The target was a bacterial DUF3892 domain-containing protein.

Target sequence: MKATKIKMKPGCGTSNNLLEIDSIYLTGCTEDGFYKKSSVHDYVKANPKSIQVNISPYPYLIDAISTNGEKYVKSSSNNTTNDNLLNLPRE

Starting antibody Fv, numbered sequentially along each chain: VH: QVQLVQSGAEVKKPGASVKVSCKASGYTFTDHRINWMRQAPGQGLEWMGWIKVRYGSAKYADKFQGRVTFTLDTSISTAYMELSRLRSDDTAVYYCARSENEDYSLPYWGQGTLVTVSS VL: DVVMTQSPLSLPVTLGQPASISCRSSQSVMSIEGLQLLHWYLQKPGQSPQLLIYKASSRASGVPDRFSGSGSGTDFTLKISRVEAEDVGVYYCMQARFLPLTFGQGTKLEIK

Modelled complex:
């Protein structure tokens, strides 16, 4: 599967913070669409290397948990504002 | 009670087309997908594709892309499958089925339509 | 395409005895929301397929409780605790996680 778009939390449309992502658009399954980041987190945790960000070099999504216990995903082992996930088209 | 009633058996020559109808009743026709499967004599089930009735948008299995078309007449709650350039290996029973939206399971099937392709 | 492999393909069973059918997928059939998108159908002789088990383990309406399903990911099992004469037919598993939807080859259950 590929992640092709992101939807940011209300009021966060220009944010470069991974925790401000609300939903991720996934393609390559029976029902393409937006999925909540917590569902994508749980899926990737159970299925490593199952989803790539649709921006070269097409990194895999990785499950992560914030210091406050918020489930999210990233495409780099480091929490960076340059994560390819944040560079996807936004709705 | 959900019911899907298909058109009757057909005999076709190679190179012809066939159009099978599937009339739905007992539910809101636009709320579900209609799937099409076929089963050659003594063989297993093969998914041909589906149509999202609300949007009229079809998805076809690659094997059938370019030969199969799904259409609708929502005024009579009827779905159609048309298969063109028929070959002898298209001889099969063709089924329509309504999928559930959550899990895409197929609890409701038509009775099947035998299409025989022979010279 | 996701390949669904059933075992056995032929299953002769004595009336009143248990039966078990395996289904394996070439990829995990778990959805993003964690649903096992694996369904079981019975096709009785001369009939359309009928849904038996959906989401790996849920019985469809009107299906006797002697039918049960289990499994997750790539490995699934259909069990019949006590086979009856009306259970004769071909059993199919189907995955709905990826398009095209794909069926197993079928398991023909016969009474000995």
């Amino acid at each position: 599967m590929k992640a092709t778009k992101i939807k940011m939390k209300p009021g966060c449309g220009t944010s470069n913070n991974l925790l401000e992502i609300d939903s991720i658009y996934l393609t390559g399954c029976t029902e393409d669409g937006f999925y909540k980041k917590s569902s994508v987190h749980d899926y990737v945790k159970a299925n490593p290397k199952s989803i790539q960000v649709n921006i070269s070099p097409y990194p895999y999504l990785i499950d992560a948990i914030s210091t406050n216990g918020e489930k999210y995903v990233k495409s780099s082992s480091n929490n960076t504002t340059n994560d390819n996930l944040l560079n996807l088209p936004r709705e | 009670q959900v019911q899907l009633v298909q058109s009757g058996a057909e005999v076709k020559k190679p190179g012809a087309s066939v159009k099978v109808s599937c009339k739905a009743s007992g539910y809101t026709f636009t709320d579900h997908r209609i799937n099409w499967m076929r089963q050659a004599p003594g063989q297993g089930l093969e998914w041909m594709g589906w149509i999202k009735v609300r949007y009229g948008s079809a998805k076809y299995a690659d094997k059938f892309q370019g030969r199969v078309t799904f259409t609708l007449d929502t005024s009579i709650s009827t779905a159609y499958m048309e298969l063109s350039r028929l070959r002898s290996d298209d001889t099969a029973v063709y089924y329509c089925a309504r999928s559930e939206n959550e899990d895409y399971s197929l609890p409701y099937w038509g009775q099947g339509t035998l299409v025989t392709v022979s010279s | 395409d996701v390949v669904m492999t059933q075992s056995p393909l032929s299953l002769p069973v004595t009336l009143g005895q248990p039966a078990s059918i395996s289904c394996r997928s070439s990829q995990s059939v778990m959805s993003i929301e964690g649903l096992q998108l694996l369904h079981w159908y019975l096709q009785k002789p001369g009939q359309s397929p009928q849904l038996l088990i959906y989401k790996a383990s849920s019985r469809a309406s009107g299906v006797p409780d002697r039918f049960s399903g289990s499994g997750s990911g790539t490995d699934f099992t259909l069990k019949i605790s006590r086979v009856e004469a009306e259970d004769v037919g071909v059993y199919y598993c189907m995955q709905a996680r990826f398009l095209p939807l794909t069926f197993g080859q079928g398991t023909k259950l016969e009474i000995k």

All structures and binding effects described here came from computational prediction, not from laboratory measurement.

## Candidate 1

For the VH N101T + VH Y104H variant, binding was expected to be stronger than the starting design's. Both positions lay in CDR-H3. VH Y104 had rested against target T30 and hydrogen-bonded to target E31; the smaller histidine kept both interactions and also fitted against E31. VH position 101 had no steady target contact before or after. Although their contributions could not be separated here, both substitutions entered the running best.

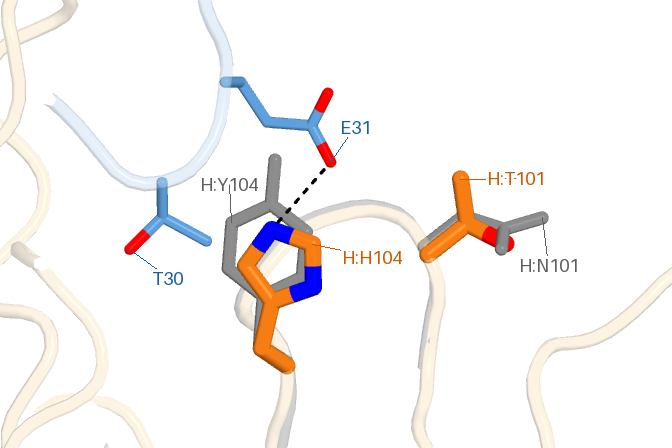
VH N101T + VH Y104H with target T30 and E31, showing old side chains in gray, new ones in orange and target residues in blue. Dashes in these pictures mark polar contacts in a single prediction; the discussion ignores those that don't recur across predictions.

## Candidate 2

With VL L101F, the binder was predicted to bind the target more readily. This CDR-L3 leucine had only grazed target T30, whereas phenylalanine sat against it. The larger ring presumably filled a gap beside the threonine, and it was carried forward.

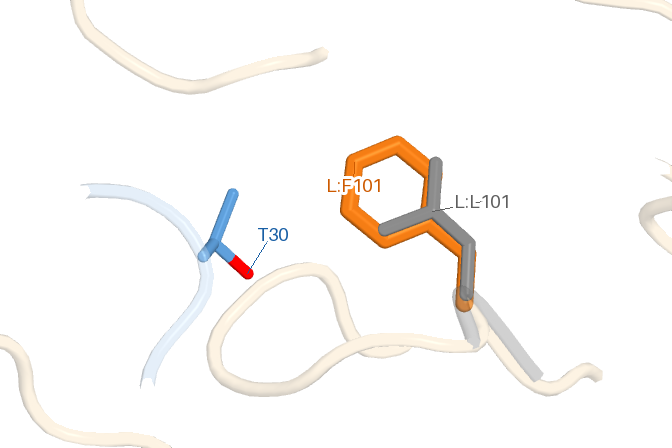
VL L101F with target T30.

## Candidate 3

The VL F101S variant's predicted affinity sank far below the running best's. Serine lost steady contact with target T30, and VH H104 lost both its hydrogen bond and its packing with target E31. Bulk here therefore seemed to support the neighbouring chain's contacts too. Phenylalanine stayed.

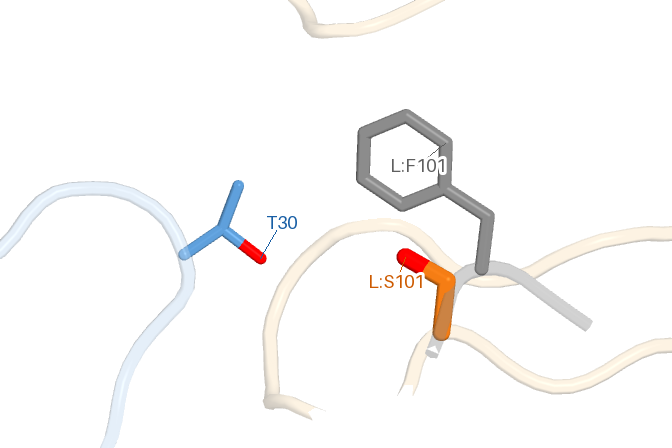
VL F101S with target T30.

## Candidate 4

For VH H104Y, binding was expected to be far weaker than the running best's. The restored tyrosine still met target T30 and hydrogen-bonded to target E31, but no longer nestled against E31, and VL F98 lost contact with target C29. This reversal isolated the value of histidine, whose compact ring probably fitted better beside the glutamate.

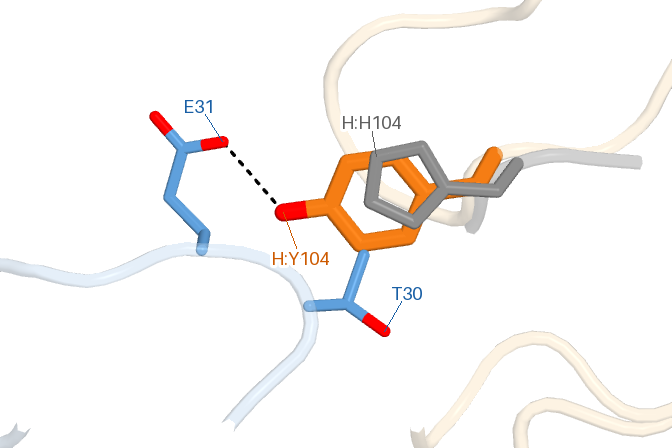
VH H104Y with target T30 and E31.

## Candidate 5

With VL S31L, the binder was predicted to bind far less readily. The CDR-L1 serine had just brushed target Y43. The variant could not be placed reliably on the target, so its contacts were unknown. A bulky, nonpolar leucine may have been hard to accommodate, and serine was retained.

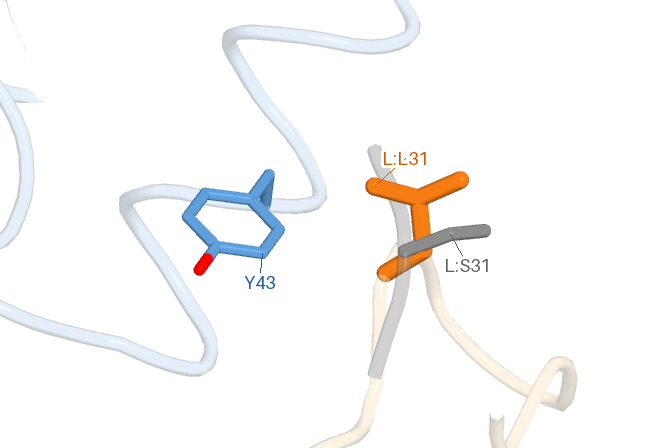
VL S31L laid onto the earlier design's pose, with target Y43.

## Candidate 6

The computed affinity of VL I32V + VL E33D fell below the running best's. In CDR-L1, VL I32 had occupied a largely hydrophobic patch formed by target M1, L26, Y35, S39 and Y43. Valine kept these neighbours and added target V40, while aspartate preserved the glutamate's contact with target Y35. Shortening both side chains may have loosened the fit, but the contacts did not explain the decline. Neither was kept.

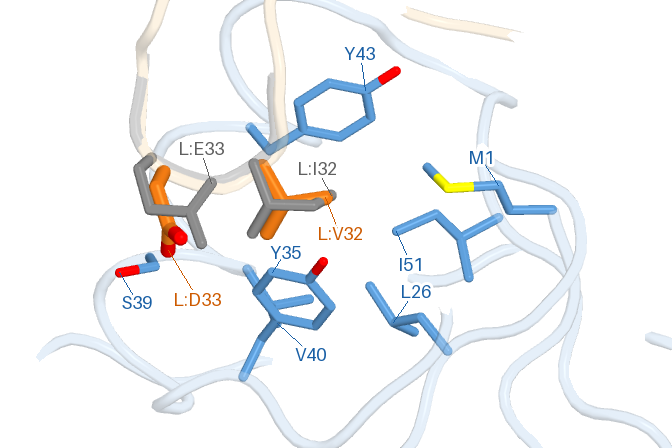
VL I32V + VL E33D with target M1, L26, Y35, S39, V40 and Y43.

## Candidate 7

For VL F98Y + VL L99V, binding was expected to be weaker than the running best's. In CDR-L3, tyrosine preserved the phenylalanine's contact with target C29 and its backbone hydrogen bond to target T30. Valine scarcely reached T30, where leucine had lain against it. Lost reach was a plausible cause, though not isolated, and the pair was dropped.

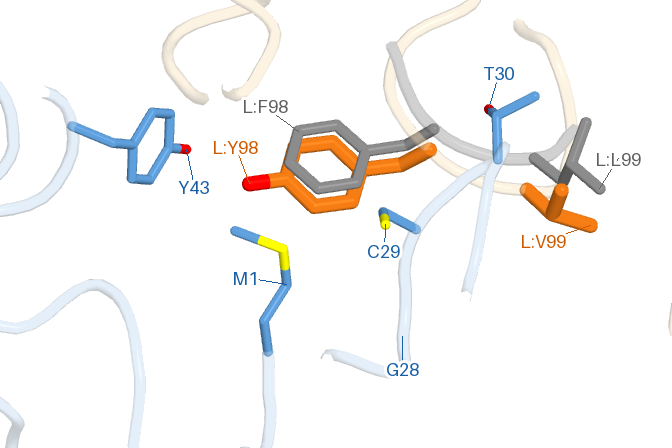
VL F98Y + VL L99V with target M1, G28, C29, T30 and Y43.

## Candidate 8

Carrying VH H104Q + VL M30Y, the binder was predicted to bind far less readily. The histidine had engaged target T30 and E31, and the CDR-L1 methionine had leaned on target Y43. No trustworthy arrangement of the new complex emerged, so contacts could not show whether removing one ring or adding the other mattered more. The running best stood.

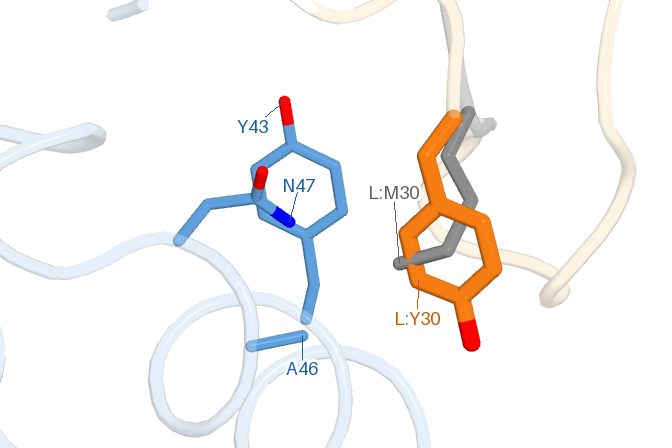
VL M30Y with target Y43, A46 and N47.

## Candidate 9

The modelled affinity of VH H104Y + VL E33K dropped below the running best's. Tyrosine again kept the hydrogen bond to target E31 without histidine's packing there. Lysine reversed the charge at VL position 33 and lost steady contact with target Y35. The pair was discarded, but because it cost less than VH H104Y alone, lysine could not be called harmful in itself.

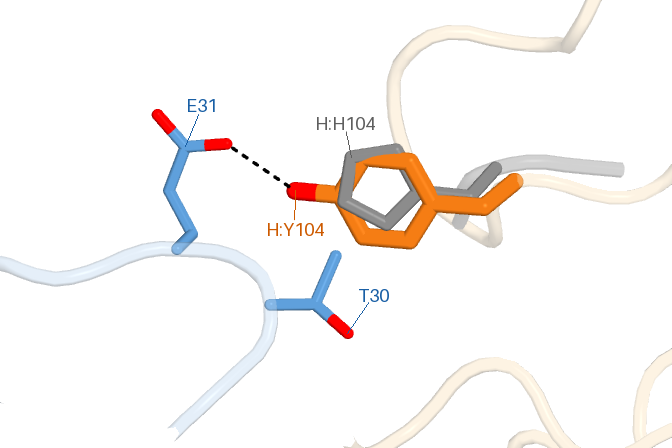
VH H104Y with target T30 and E31.

## Candidate 10

For VH H104F + VL F98Y, weaker binding than the running best's was expected. Phenylalanine lay against target T30 and E31 as histidine had, but lacked a polar group for the hydrogen bond to E31. VL Y98 kept its backbone bond to target T30 and lost contact with target C29. The missing hydrogen bond may have contributed, and neither substitution was adopted.

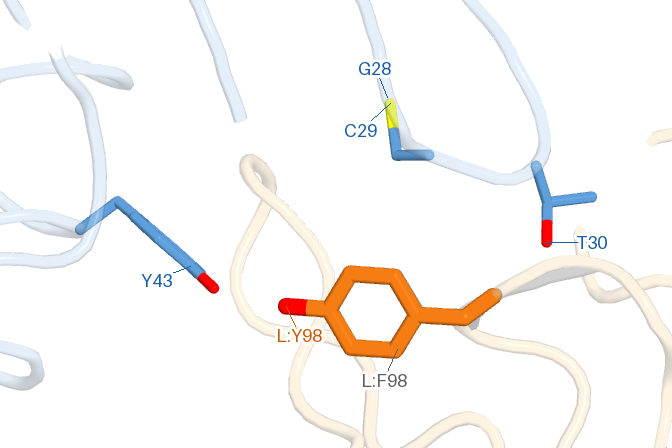
VL F98Y with target G28, C29, T30 and Y43.

## Candidate 11

With VL R97Q, the binder was predicted to bind far more readily, and it became the running best. Glutamine kept this CDR-L3 position's backbone hydrogen bonds with target T30, but gave up arginine's contact with target M1 and hydrogen bond to target Y43. VL F98 also parted from target C29. These losses did not explain the gain. Possibly a shorter, neutral side chain was cheaper to bury than a charged one.

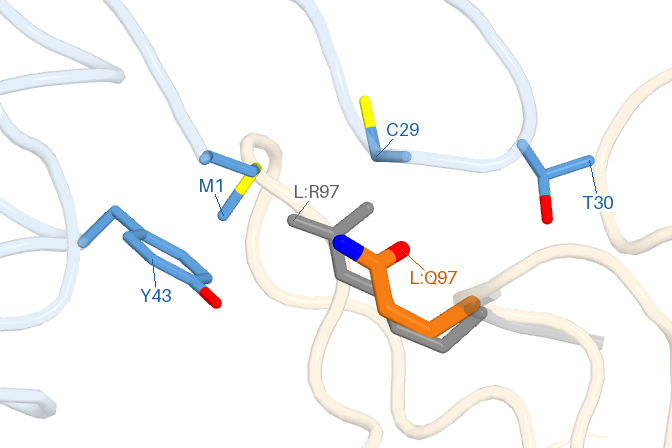
VL R97Q with target M1, C29, T30 and Y43.

## Candidate 12

The predicted affinity of VL I32L + VL E33Q sank below the running best's. Leucine stayed on target M1, L26, Y35 and Y43 but lost S39, and glutamine only skimmed target Y35, where glutamate had rested. Altered branching or lost charge may have loosened CDR-L1's fit. Both were set aside.

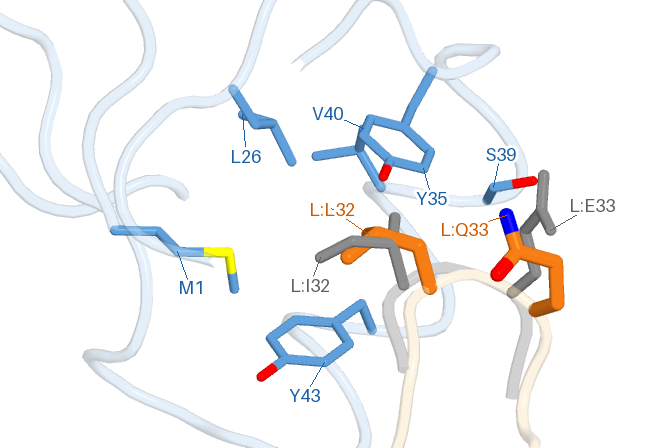
VL I32L + VL E33Q with target M1, L26, Y35, S39, V40 and Y43.

## Candidate 13

For VL S28D + VL S31A, binding was expected to be far weaker than the running best's. In CDR-L1, VL S28 had hydrogen-bonded to target N47; aspartate touched N47 without that bond. Alanine lost the faint contact of VL S31 with target Y43. Both substitutions removed a hydroxyl able to donate a hydrogen bond, and either could have been responsible. The serines stayed.

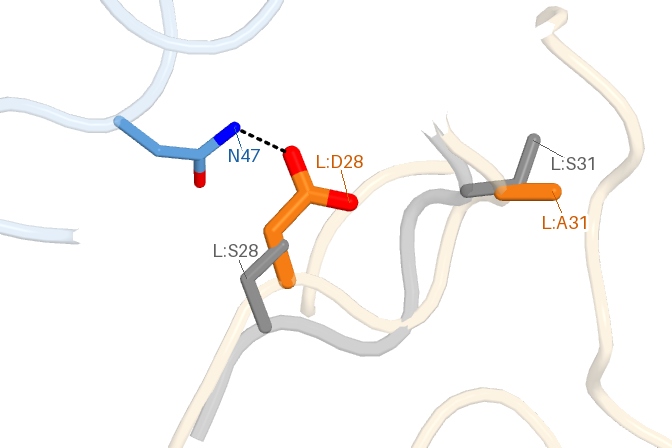
VL S28D + VL S31A with target N47.

## Candidate 14

With VL Q97T, the binder was predicted to bind far less readily. The backbone hydrogen bonds with target T30 persisted, so the contacts offered no explanation. Threonine branches close to the backbone and might have strained the loop. Glutamine was retained.

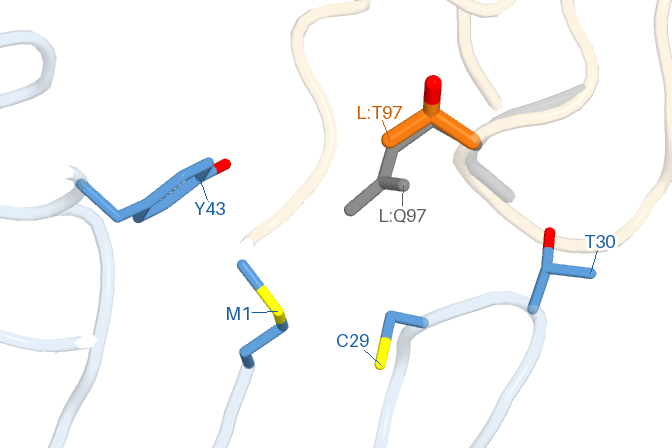
VL Q97T with target M1, C29, T30 and Y43.

## Candidate 15

The computed affinity of VL A96D + VL L99N fell below the running best's. Aspartate kept alanine's backbone hydrogen bond to target T30, but asparagine made only glancing contact where leucine had covered T30. VH W50 also lost T30, and VH H104 no longer lay against target E31. Added polarity in CDR-L3 seemed to disturb the enclosure around the threonine, and the pair was rejected.

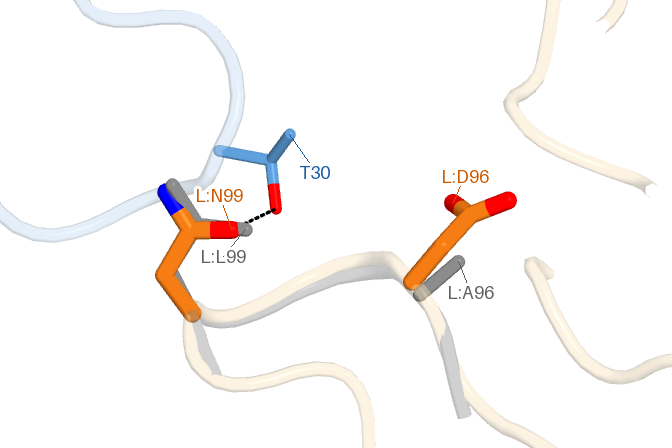
VL A96D + VL L99N with target T30.

## Candidate 16

For VL M30E, binding was expected to be weaker than the running best's. Methionine had settled against target Y43 and A46, whereas glutamate only brushed those residues and target N47. A carboxylate probably suited this fairly nonpolar helix surface poorly, and methionine stayed.

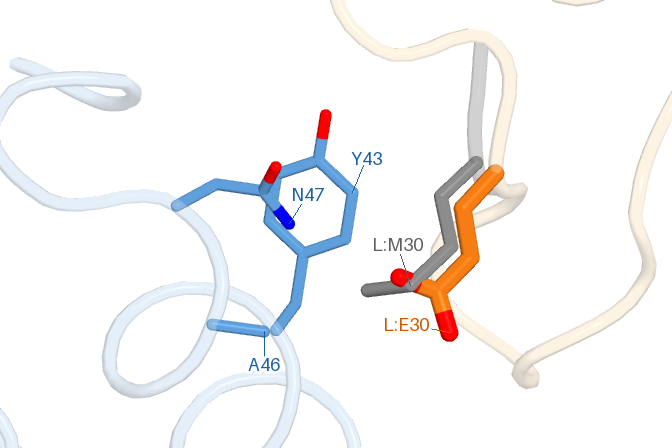
VL M30E with target Y43, A46 and N47.

## What the predictions favored

The overall best was candidate 11, carrying VH N101T + VH Y104H + VL R97Q + VL L101F. It was predicted to bind far better than the start, with a confidently modelled interface.

Final sequence: VH: QVQLVQSGAEVKKPGASVKVSCKASGYTFTDHRINWMRQAPGQGLEWMGWIKVRYGSAKYADKFQGRVTFTLDTSISTAYMELSRLRSDDTAVYYCARSETEDHSLPYWGQGTLVTVSS VL: DVVMTQSPLSLPVTLGQPASISCRSSQSVMSIEGLQLLHWYLQKPGQSPQLLIYKASSRASGVPDRFSGSGSGTDFTLKISRVEAEDVGVYYCMQAQFLPFTFGQGTKLEIK

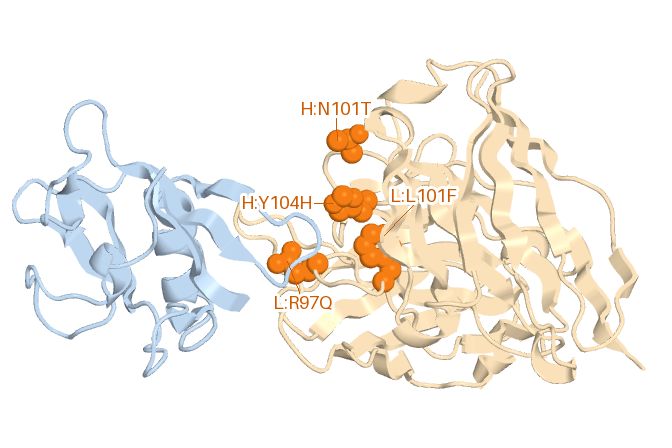
The whole final complex, with the target in pale blue, the binder in pale orange and side chains that differ from the start as orange spheres.

The predictions favored enclosing target T30 with aromatic and nonpolar side chains at VH W50, VL L99 and VL F101, while the backbone of VL positions 96 to 98 supplied hydrogen bonds. At VL 97, glutamine was preferred to arginine or threonine. Target E31 was held by a salt bridge from VH R33, which was never varied, and by VH H104, which combined packing and hydrogen bonding as neither tyrosine nor phenylalanine did.

In CDR-L1, the predictions favored nonpolar VL M30 and VL I32 around target Y43, VL E33 against target Y35, and small serines at VL 28 and 31, although the evidence for VL 28, 32 and 33 came only from paired substitutions. They argued against shrinking VL F101, enlarging VL S31, charging VL M30, and adding polar side chains at VL 96 and 99 together.